# A nanobody against a bacterial class II glutamine amidotransferase

Target sequence: MENHHPDAAGLKTLYKSLFASVAQMLNQYPGEYNFLLSNGQLLFAFTNHRQFMVMRGRSQMEGALFLTTLERGLSRDKWRRVAKATSRQGLLLAISGNDIILQEPL

Starting nanobody sequence: QVQLQESGGGLVQAGGSLRLSCKASGIILSLYMVTWYRQAPGKERELVALITRSGYTSTVDSVKGRFTISRDNVQNTVYLEMNNLKPEDTAVYYCNALGFATGADYWGQGTQVTVSS

Backbone model:
């Protein structure tokens, strides 16, 4: 299955609309957030107080992307932290198919 | 006040290379999505390349493989490295910084790139 990254115009649109709206919500309503959002083409995951952890599936789940914010108790040889640690304002991930294609701090 | 200053433009022969710079003062440029646009005489301004806060980059098909956008956070500068330039790349090149936390939308004054055949 081929994943499609947004082109430059698509990224500009995401930045102006979705990313800006999330940032404005966090500024207006401070708090701890951990949520998923879909725009029908991409899945977005956000946290401002936890660490995203990822694992690739094997065997019957080969290639699947597993994503959690539960860090405690995970096997270190299977699970890894998403490369950029969550900032105070949070981290937004964009997921296409089985791949994290964007990691944007707020 | 906030300033974006483009530099590095000039006259170059087809097939040549230039590196444009967009240096910011008054903001931390790495907190912005930075976009290079260009506008040729008599044409609409068009998006060329962008770099997001996380460092993800994208370029339009017409310059893919020839132009590379990059960022130097220490210098507070974003670059557009242009290789294998063609006469149709002739334009004024602008940088734009978009900040969603503040709603800011800053533009530089532009730098002329002229590619002779």
């Amino acid at each position: 299955m081929e994943n499609h990254h947004p082109d430059a115009a698509g990224l500009k649109t995401l930045y102006k609309s979705l990313f800006a709206s999330v940032a404005q919500m966090l500024n207006q309503y401070p708090g701890e957030y951990n949520f998923l959002l879909s725009n029908g083409q991409l899945l977005f995951a956000f946290t401002n107080h936890r660490q995203f952890m990822v694992m690739r599936g094997r065997s019957q789940m080969e290639g699947a992307l597993f994503l959690t914010t539960l860090e405690r108790g995970l096997s270190r040889d299977k699970w890894r932290r998403v490369a950029k640690a969550t900032s105070r304002q949070g981290l937004l991930l964009a997921i296409s198919g089985n791949d994290i294609i964007l990691q944007e701090p707020l | 006040q906030v300033q974006l200053q483009e530099s590095g433009g000039g006259l170059v022969q087809a097939g040549g290379s230039l590196r444009l710079s967009c240096k910011a003062s008054g903001i931390i440029l790495s907190l912005y999505m930075v976009t290079w646009y260009r506008q040729a005489p008599g044409k609409e301004r068009e998006l060329v390349a962008l770099i997001t806060r996380s460092g993800y980059t994208s370029t339009v098909d017409s310059v893919k493989g020839r132009f590379t956008i990059s960022r130097d956070n220490v210098q507070n500068t974003v670059y557009l490295e242009m290789n294998n330039l063609k006469p149709e790349d002739t334009a004024v090149y602008y940088c734009n910084a978009l900040g969603f936390a503040t709603g800011a939308d800053y533009w530089g004054q532009g730098t002329q790139v002229t590619v002779s055949s």

The site on the amidotransferase combines a helix, bearing Ala8, Leu11, Lys12, Tyr15, Lys16 and Phe19, with a strand ending at Leu106. The binder's CDR1 and CDR3 lie mainly against the helix, while CDR2 reaches both helix and strand. Numbering is sequential along each chain and follows no antibody scheme.

All structures and outcomes here are a structural model's predictions, plausible but untested by experiment. Each variant is compared with the parent sequence, the best design up to that point.

## CDR2 and its neighbors

The binder bearing Leu50Phe, Arg53Asn and Ser54Tyr is predicted to underperform the parent sequence. In the parent, these CDR2 residues span the site: Leu50 rests on target Ala8 and Leu11, Arg53 lies against target Tyr15 and hydrogen-bonds to the Pro105 backbone, and Ser54 bonds to the target's Gln103 backbone and Glu104. The variant has no reliable placement, so the loss cannot be traced to one substitution.

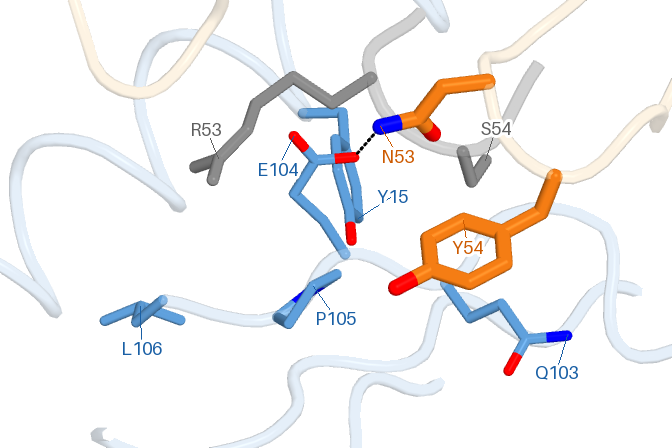
Ser54Tyr and Arg53Asn near target Tyr15, Gln103, Glu104 and Pro105, with old side chains gray, new ones orange and target residues blue. Each close-up shows one of several predicted models, with close polar atoms joined by dashes; some don't hold up in repeat predictions, and the text doesn't count them.

With Leu50Glu, Ser58Thr and Asn96Asp, the model suggests the binder may well bind less avidly. Ser58 in CDR2 hydrogen-bonds to the backbone of target Ala8, and Asn96 in CDR3 to target Lys12. An aspartate might suit that lysine, but Glu50 puts a charge where leucine covered nonpolar surface. With no settled pose, these effects cannot be separated.

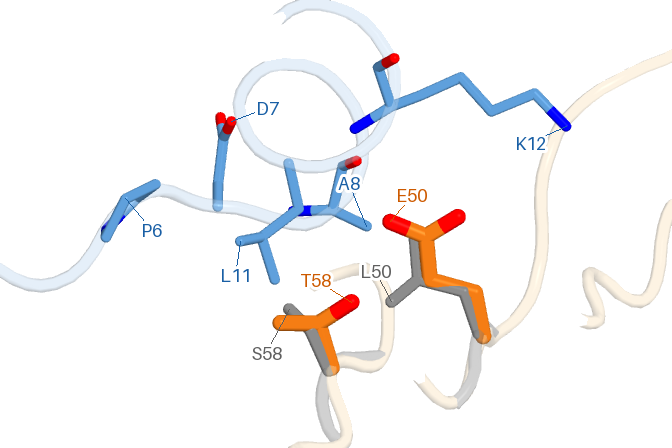
Ser58Thr and Leu50Glu, overlaid on the parent's pose near target Ala8, Leu11 and Lys12.

Next is the Met33Leu, Thr52Val and Ser54Tyr variant, whose predicted binding is weaker than the parent's. Met33 in CDR1 sits against target Lys12 and Tyr15, while Thr52 and Ser54 both hydrogen-bond to target Glu104. Valine has no hydroxyl and tyrosine holds its own much farther out, so lost bonds may contribute, although the variant's pose is uncertain.

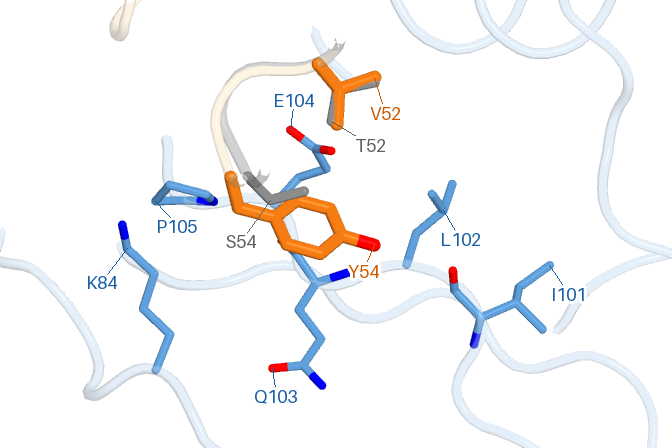
Ser54Tyr and Thr52Val, overlaid on the parent's pose near target Leu102, Gln103 and Glu104.

On this prediction, Tyr56Leu would make binding weaker. The CDR2 tyrosine lies against target His5, Leu11 and Leu102, bridging helix and strand. The model cannot place the variant with confidence, but a shorter, branched side chain plausibly covers that surface less well.

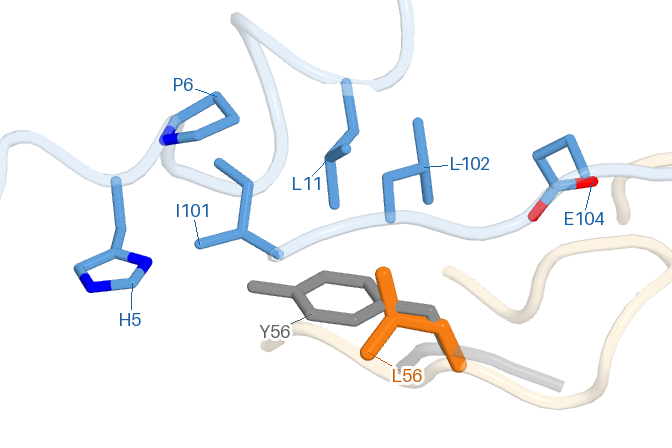
Tyr56Leu beside target His5, Leu11 and Leu102.

## Along the target helix

Should Met33Tyr be made, recognition of the target is expected to deteriorate. A rigid ring replaces the flexible chain lying against target Lys12 and Tyr15. It may be too bulky there, though no dependable pose shows this.

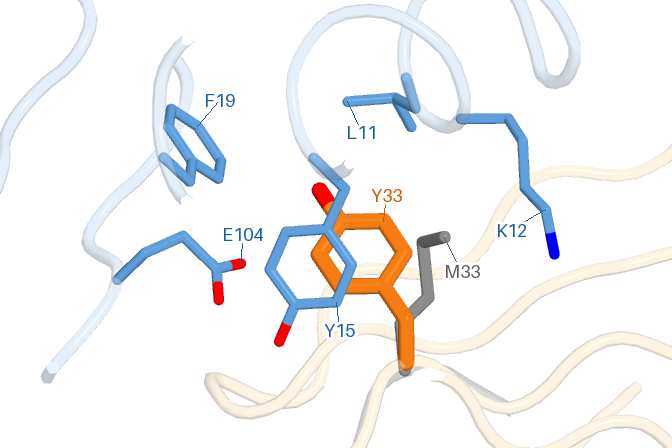
Met33Tyr, overlaid on the parent's pose near target Lys12 and Tyr15.

The binder bearing Ser58His is predicted to fall short of the parent. Serine sits close against target Ala8 while bonding to its backbone. Histidine can also form hydrogen bonds, but its ring probably needs more room; where this variant would sit is unresolved.

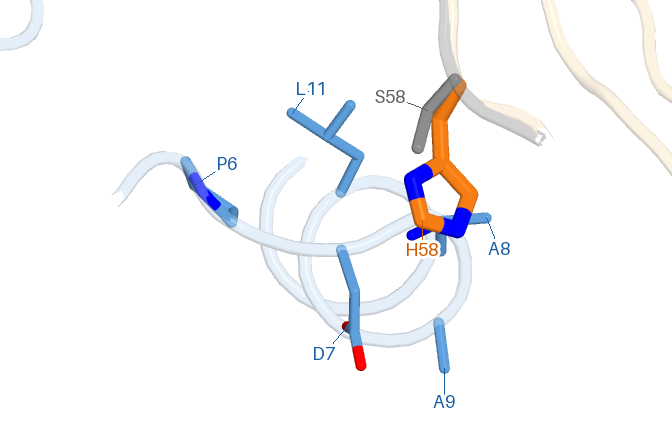
Ser58His, overlaid on the parent's pose near target Asp7, Ala8 and Ala9.

With Arg53Trp and Phe100Trp, the binder may well hold the target less tightly in the model. Phe100 in CDR3 occupies a hydrophobic patch formed by target Tyr15, Phe19, Ala23 and Leu106, and Arg53 also touches that tyrosine. Two large indoles could crowd each other here, but no convincing complex emerges to confirm it.

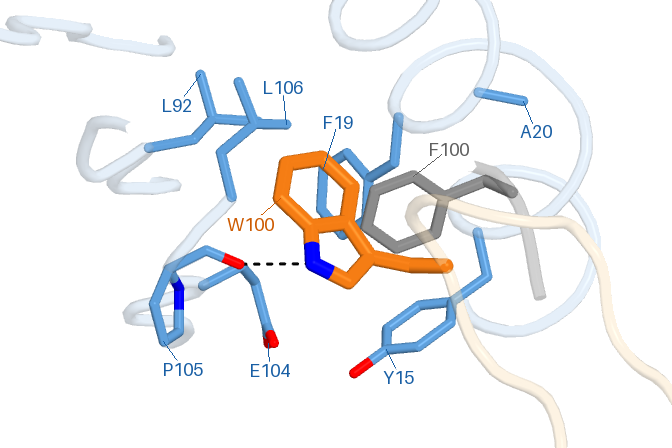
Phe100Trp beside target Tyr15, Phe19 and Leu106.

For the Arg53Met and Ala101Thr variant, computed binding is weaker than the parent's. Methionine retains a long chain but cannot make arginine's side-chain hydrogen bonds. Ala101 in CDR3 only grazes target Asn27, so it has little to lose directly. The pose is unreliable, and either substitution could be responsible.

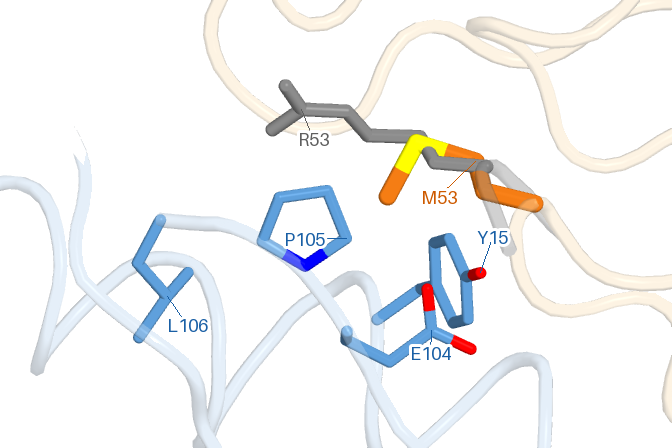
Arg53Met beside target Tyr15, Glu104 and Pro105.

The prediction is that Met33Gln would weaken binding. Glutamine is about as long as methionine, with a neutral polar tip. That tip may not repay the loss of nonpolar contact with target Lys12 and Tyr15, though the model finds no firm placement to inspect.

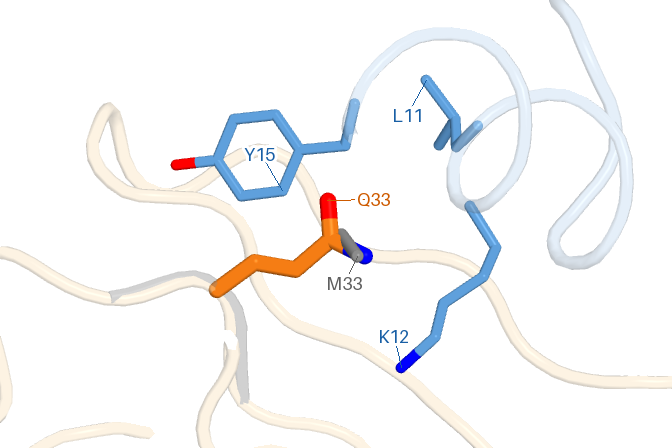
Met33Gln, overlaid on the parent's pose near target Leu11, Lys12 and Tyr15.

Should Arg53Leu, Tyr56Phe and Phe100Ser be made, predicted recognition declines. Together they remove the binder's arginine charge, its tyrosine hydroxyl and the ring covering target Tyr15 and Phe19. Uncovering that patch is a likely cost, but the pose is undetermined and no substitution is isolated. The starting sequence remains the parent.

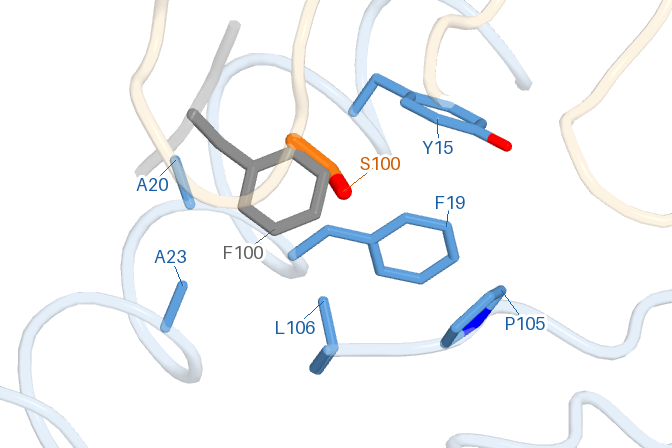
Phe100Ser beside target Tyr15, Phe19, Ala23 and Leu106.

## The middle of the interface

The binder bearing Leu98Glu is predicted to outperform the parent. The CDR3 leucine lay against target Lys12, Tyr15 and Lys16. Glutamate forms salt bridges with both lysines and still rests on Lys16. Lysines one helical turn apart share a face, so one carboxylate can reach both, which likely explains the gain.

The pose also shifts. Binder Leu47, Thr52 and Ser54 gain packing on target Ala9, Leu102 and Gln103, respectively. Binder Met33 leaves target Tyr15, Leu50 leaves target Leu11, and Ser54 loses its bond to target Glu104. This variant becomes the parent.

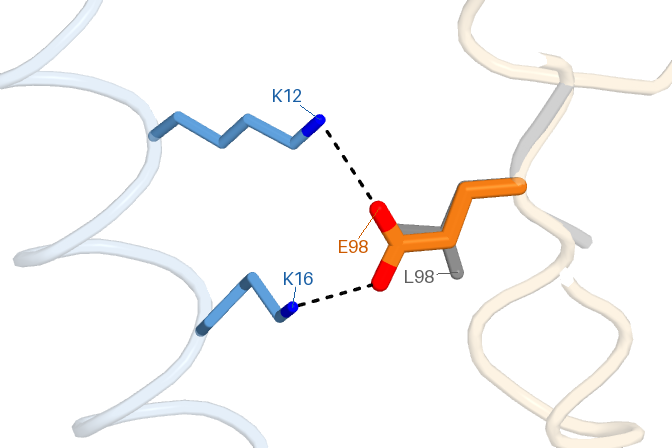
Leu98Glu with target Lys12 and Lys16, the earlier binder overlaid on the new pose.

With Leu50Ile, the model suggests the binder may well bind much as before. In the shifted pose, Leu50 touches target Ala8 and Lys12, and isoleucine does the same. This spot apparently accepts either branching pattern, and the parent keeps leucine.

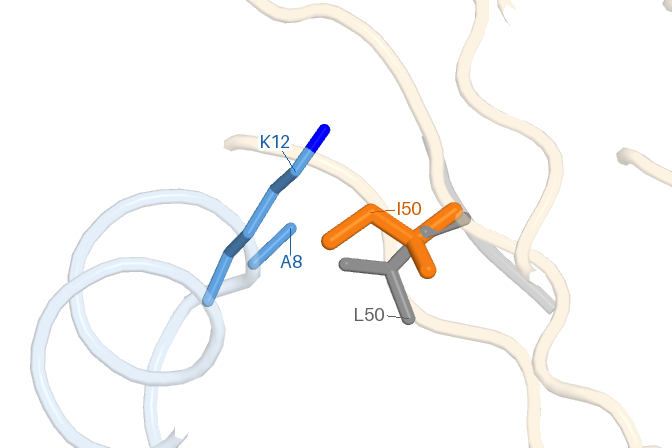
Leu50Ile beside target Ala8 and Lys12.

The Met33Glu and Ser54Ile variant has predicted binding far stronger than the parent's. Where Met33 merely leaned on target Lys12, Glu33 forms a salt bridge with it, and also hydrogen-bonds to and packs against target Tyr15. Where Ser54 touched only target Gln103, Ile54 spreads over target Ile100, Ile101, Leu102 and Gln103. Charge meets opposite charge on the helix, and hydrocarbon meets a largely hydrophobic strand, so both may contribute.

Binder Arg53, Thr59 and Asp61 also gain hydrogen bonds involving backbone atoms, with target Gln103, Ala8 and Asp7, respectively. Binder Tyr37 loses its bond to target Lys12, and Thr52 its contact with target Leu102. Both substitutions join Glu98 in the parent.

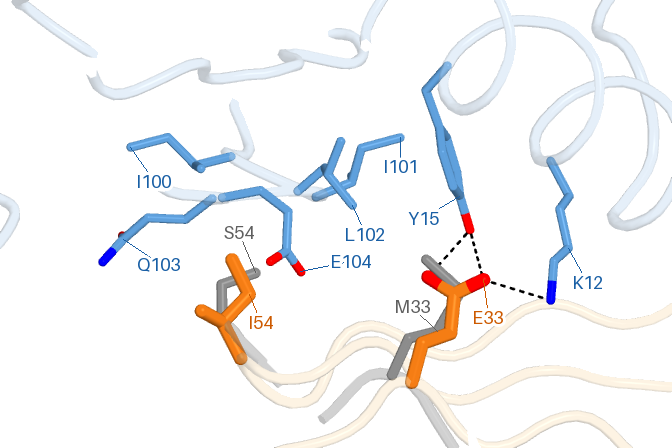
Ser54Ile and Met33Glu with target Lys12, Tyr15 and the stretch from Ile100 to Gln103.

On this prediction, Glu33Pro, Glu98Ser and Phe100Met would make binding far weaker. Both acids paired with the target lysines disappear, along with the ring that now contacts target Tyr15, Lys16, Phe19, Leu102 and Glu104. Proline may also distort CDR1. No credible pose remains, and the costs cannot be apportioned.

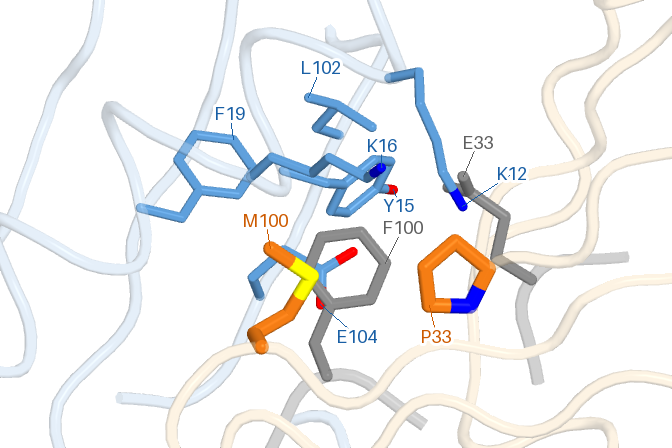
Phe100Met and Glu33Pro near target Lys12, Tyr15, Lys16 and Phe19.

## The loops and the rim of the site

Should Ala101Leu be made, recognition is expected to deteriorate sharply. The binder's alanine only brushes target Phe19 and Pro105, a nonpolar surface that might seem to suit leucine. Yet the variant cannot be confidently placed, and the contacts do not explain why.

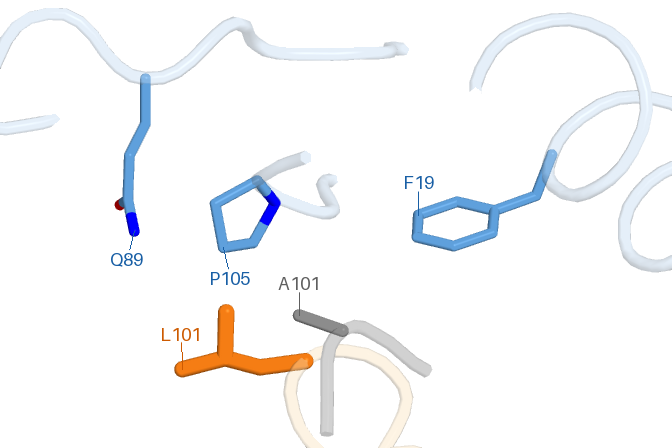
Ala101Leu, overlaid on the parent's pose near target Phe19, Gln89 and Pro105.

The binder bearing Tyr56Asn, Thr59Arg and Glu98Leu is predicted to perform far below the parent. It gives up the ring on target Leu11 and Ile101 and the salt bridges to target Lys12 and Lys16. Thr59 bonds to target Ala8 through its backbone, which arginine could in principle preserve. The pose is unclear, but the loss agrees with the single substitutions at binder positions 56 and 98.

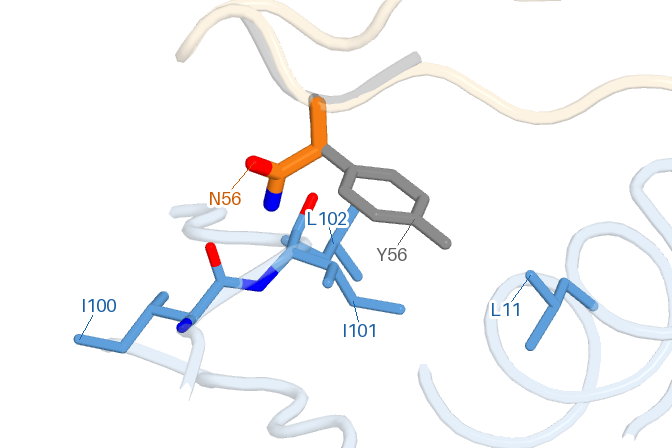
Tyr56Asn, overlaid on the parent's pose near target Leu11, Ile101 and Leu102.

With Glu33Ile, the binder may well bind less avidly, by the model's estimate. Isoleucine touches target Leu102 but loses the salt bridge to target Lys12 and the contacts with target Tyr15. Binder Tyr37 and Asn96 regain hydrogen bonds to that lysine, and Thr52 returns to target Leu102. However, binder Thr59 loses its bond to target Ala8, while Asp61 and Phe100 lose packing on target Asp7 and Leu102. Neutral partners apparently do not make up for the acid, so Glu33 stays.

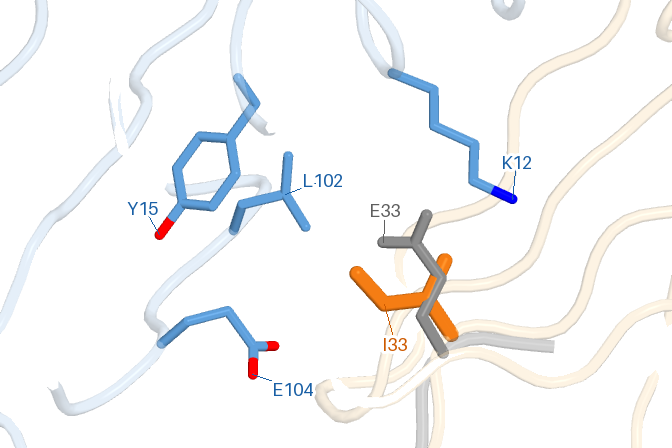
Glu33Ile among target Lys12, Tyr15 and Leu102.

For the Leu31Arg, Gly99Asn and Ala101Leu variant, computed binding is stronger than the parent's. Binder Leu101 now packs on target Pro105 and Leu106, extending hydrophobic contact to the strand's end. Positions 31 in CDR1 and 99 in CDR3 make no lasting target contact before or after. Since Ala101Leu alone was strongly unfavorable, one or both companions may shape the loops to accommodate it, though the contacts do not show how. All three are kept.

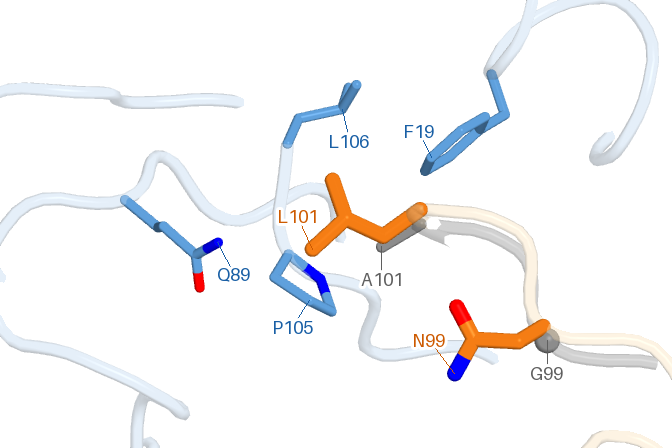
Ala101Leu and Gly99Asn near target Phe19, Pro105 and Leu106.

## The whole interface

The best design overall carries Leu31Arg, Met33Glu, Ser54Ile, Leu98Glu, Gly99Asn and Ala101Leu. It has a confidently modelled interface and is predicted to bind far better than the starting nanobody.

Final sequence: QVQLQESGGGLVQAGGSLRLSCKASGIILSRYEVTWYRQAPGKERELVALITRIGYTSTVDSVKGRFTISRDNVQNTVYLEMNNLKPEDTAVYYCNAENFLTGADYWGQGTQVTVSS

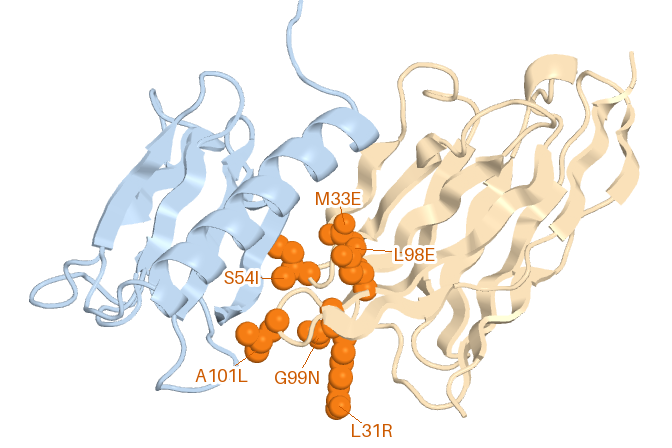
The final complex, with the target pale blue, the binder pale orange and side chains that differ from the start shown as orange spheres.

The predictions most clearly favor glutamates at binder positions 98 and 33, pairing with the lysines of the target helix and, from position 33, bonding to target Tyr15. Around them, they favor nonpolar cover: Tyr56 on target Leu11 and Ile101, Phe100 on target Tyr15 and Phe19, and Ile54 along the strand, although the last two were never varied alone. Leucine or isoleucine serves at binder position 50.

The favored design also keeps a small serine at position 58, bonded to the target's Ala8 backbone, and Arg53, which ends in a salt bridge with target Glu104. Leucine at binder position 101 is favored only in the company of Arg31 and Asn99.

The predictions argue against neutral replacements for either glutamate, a bulky ring at position 33 or 58, trading Tyr56 for leucine, and introducing Leu101 on its own.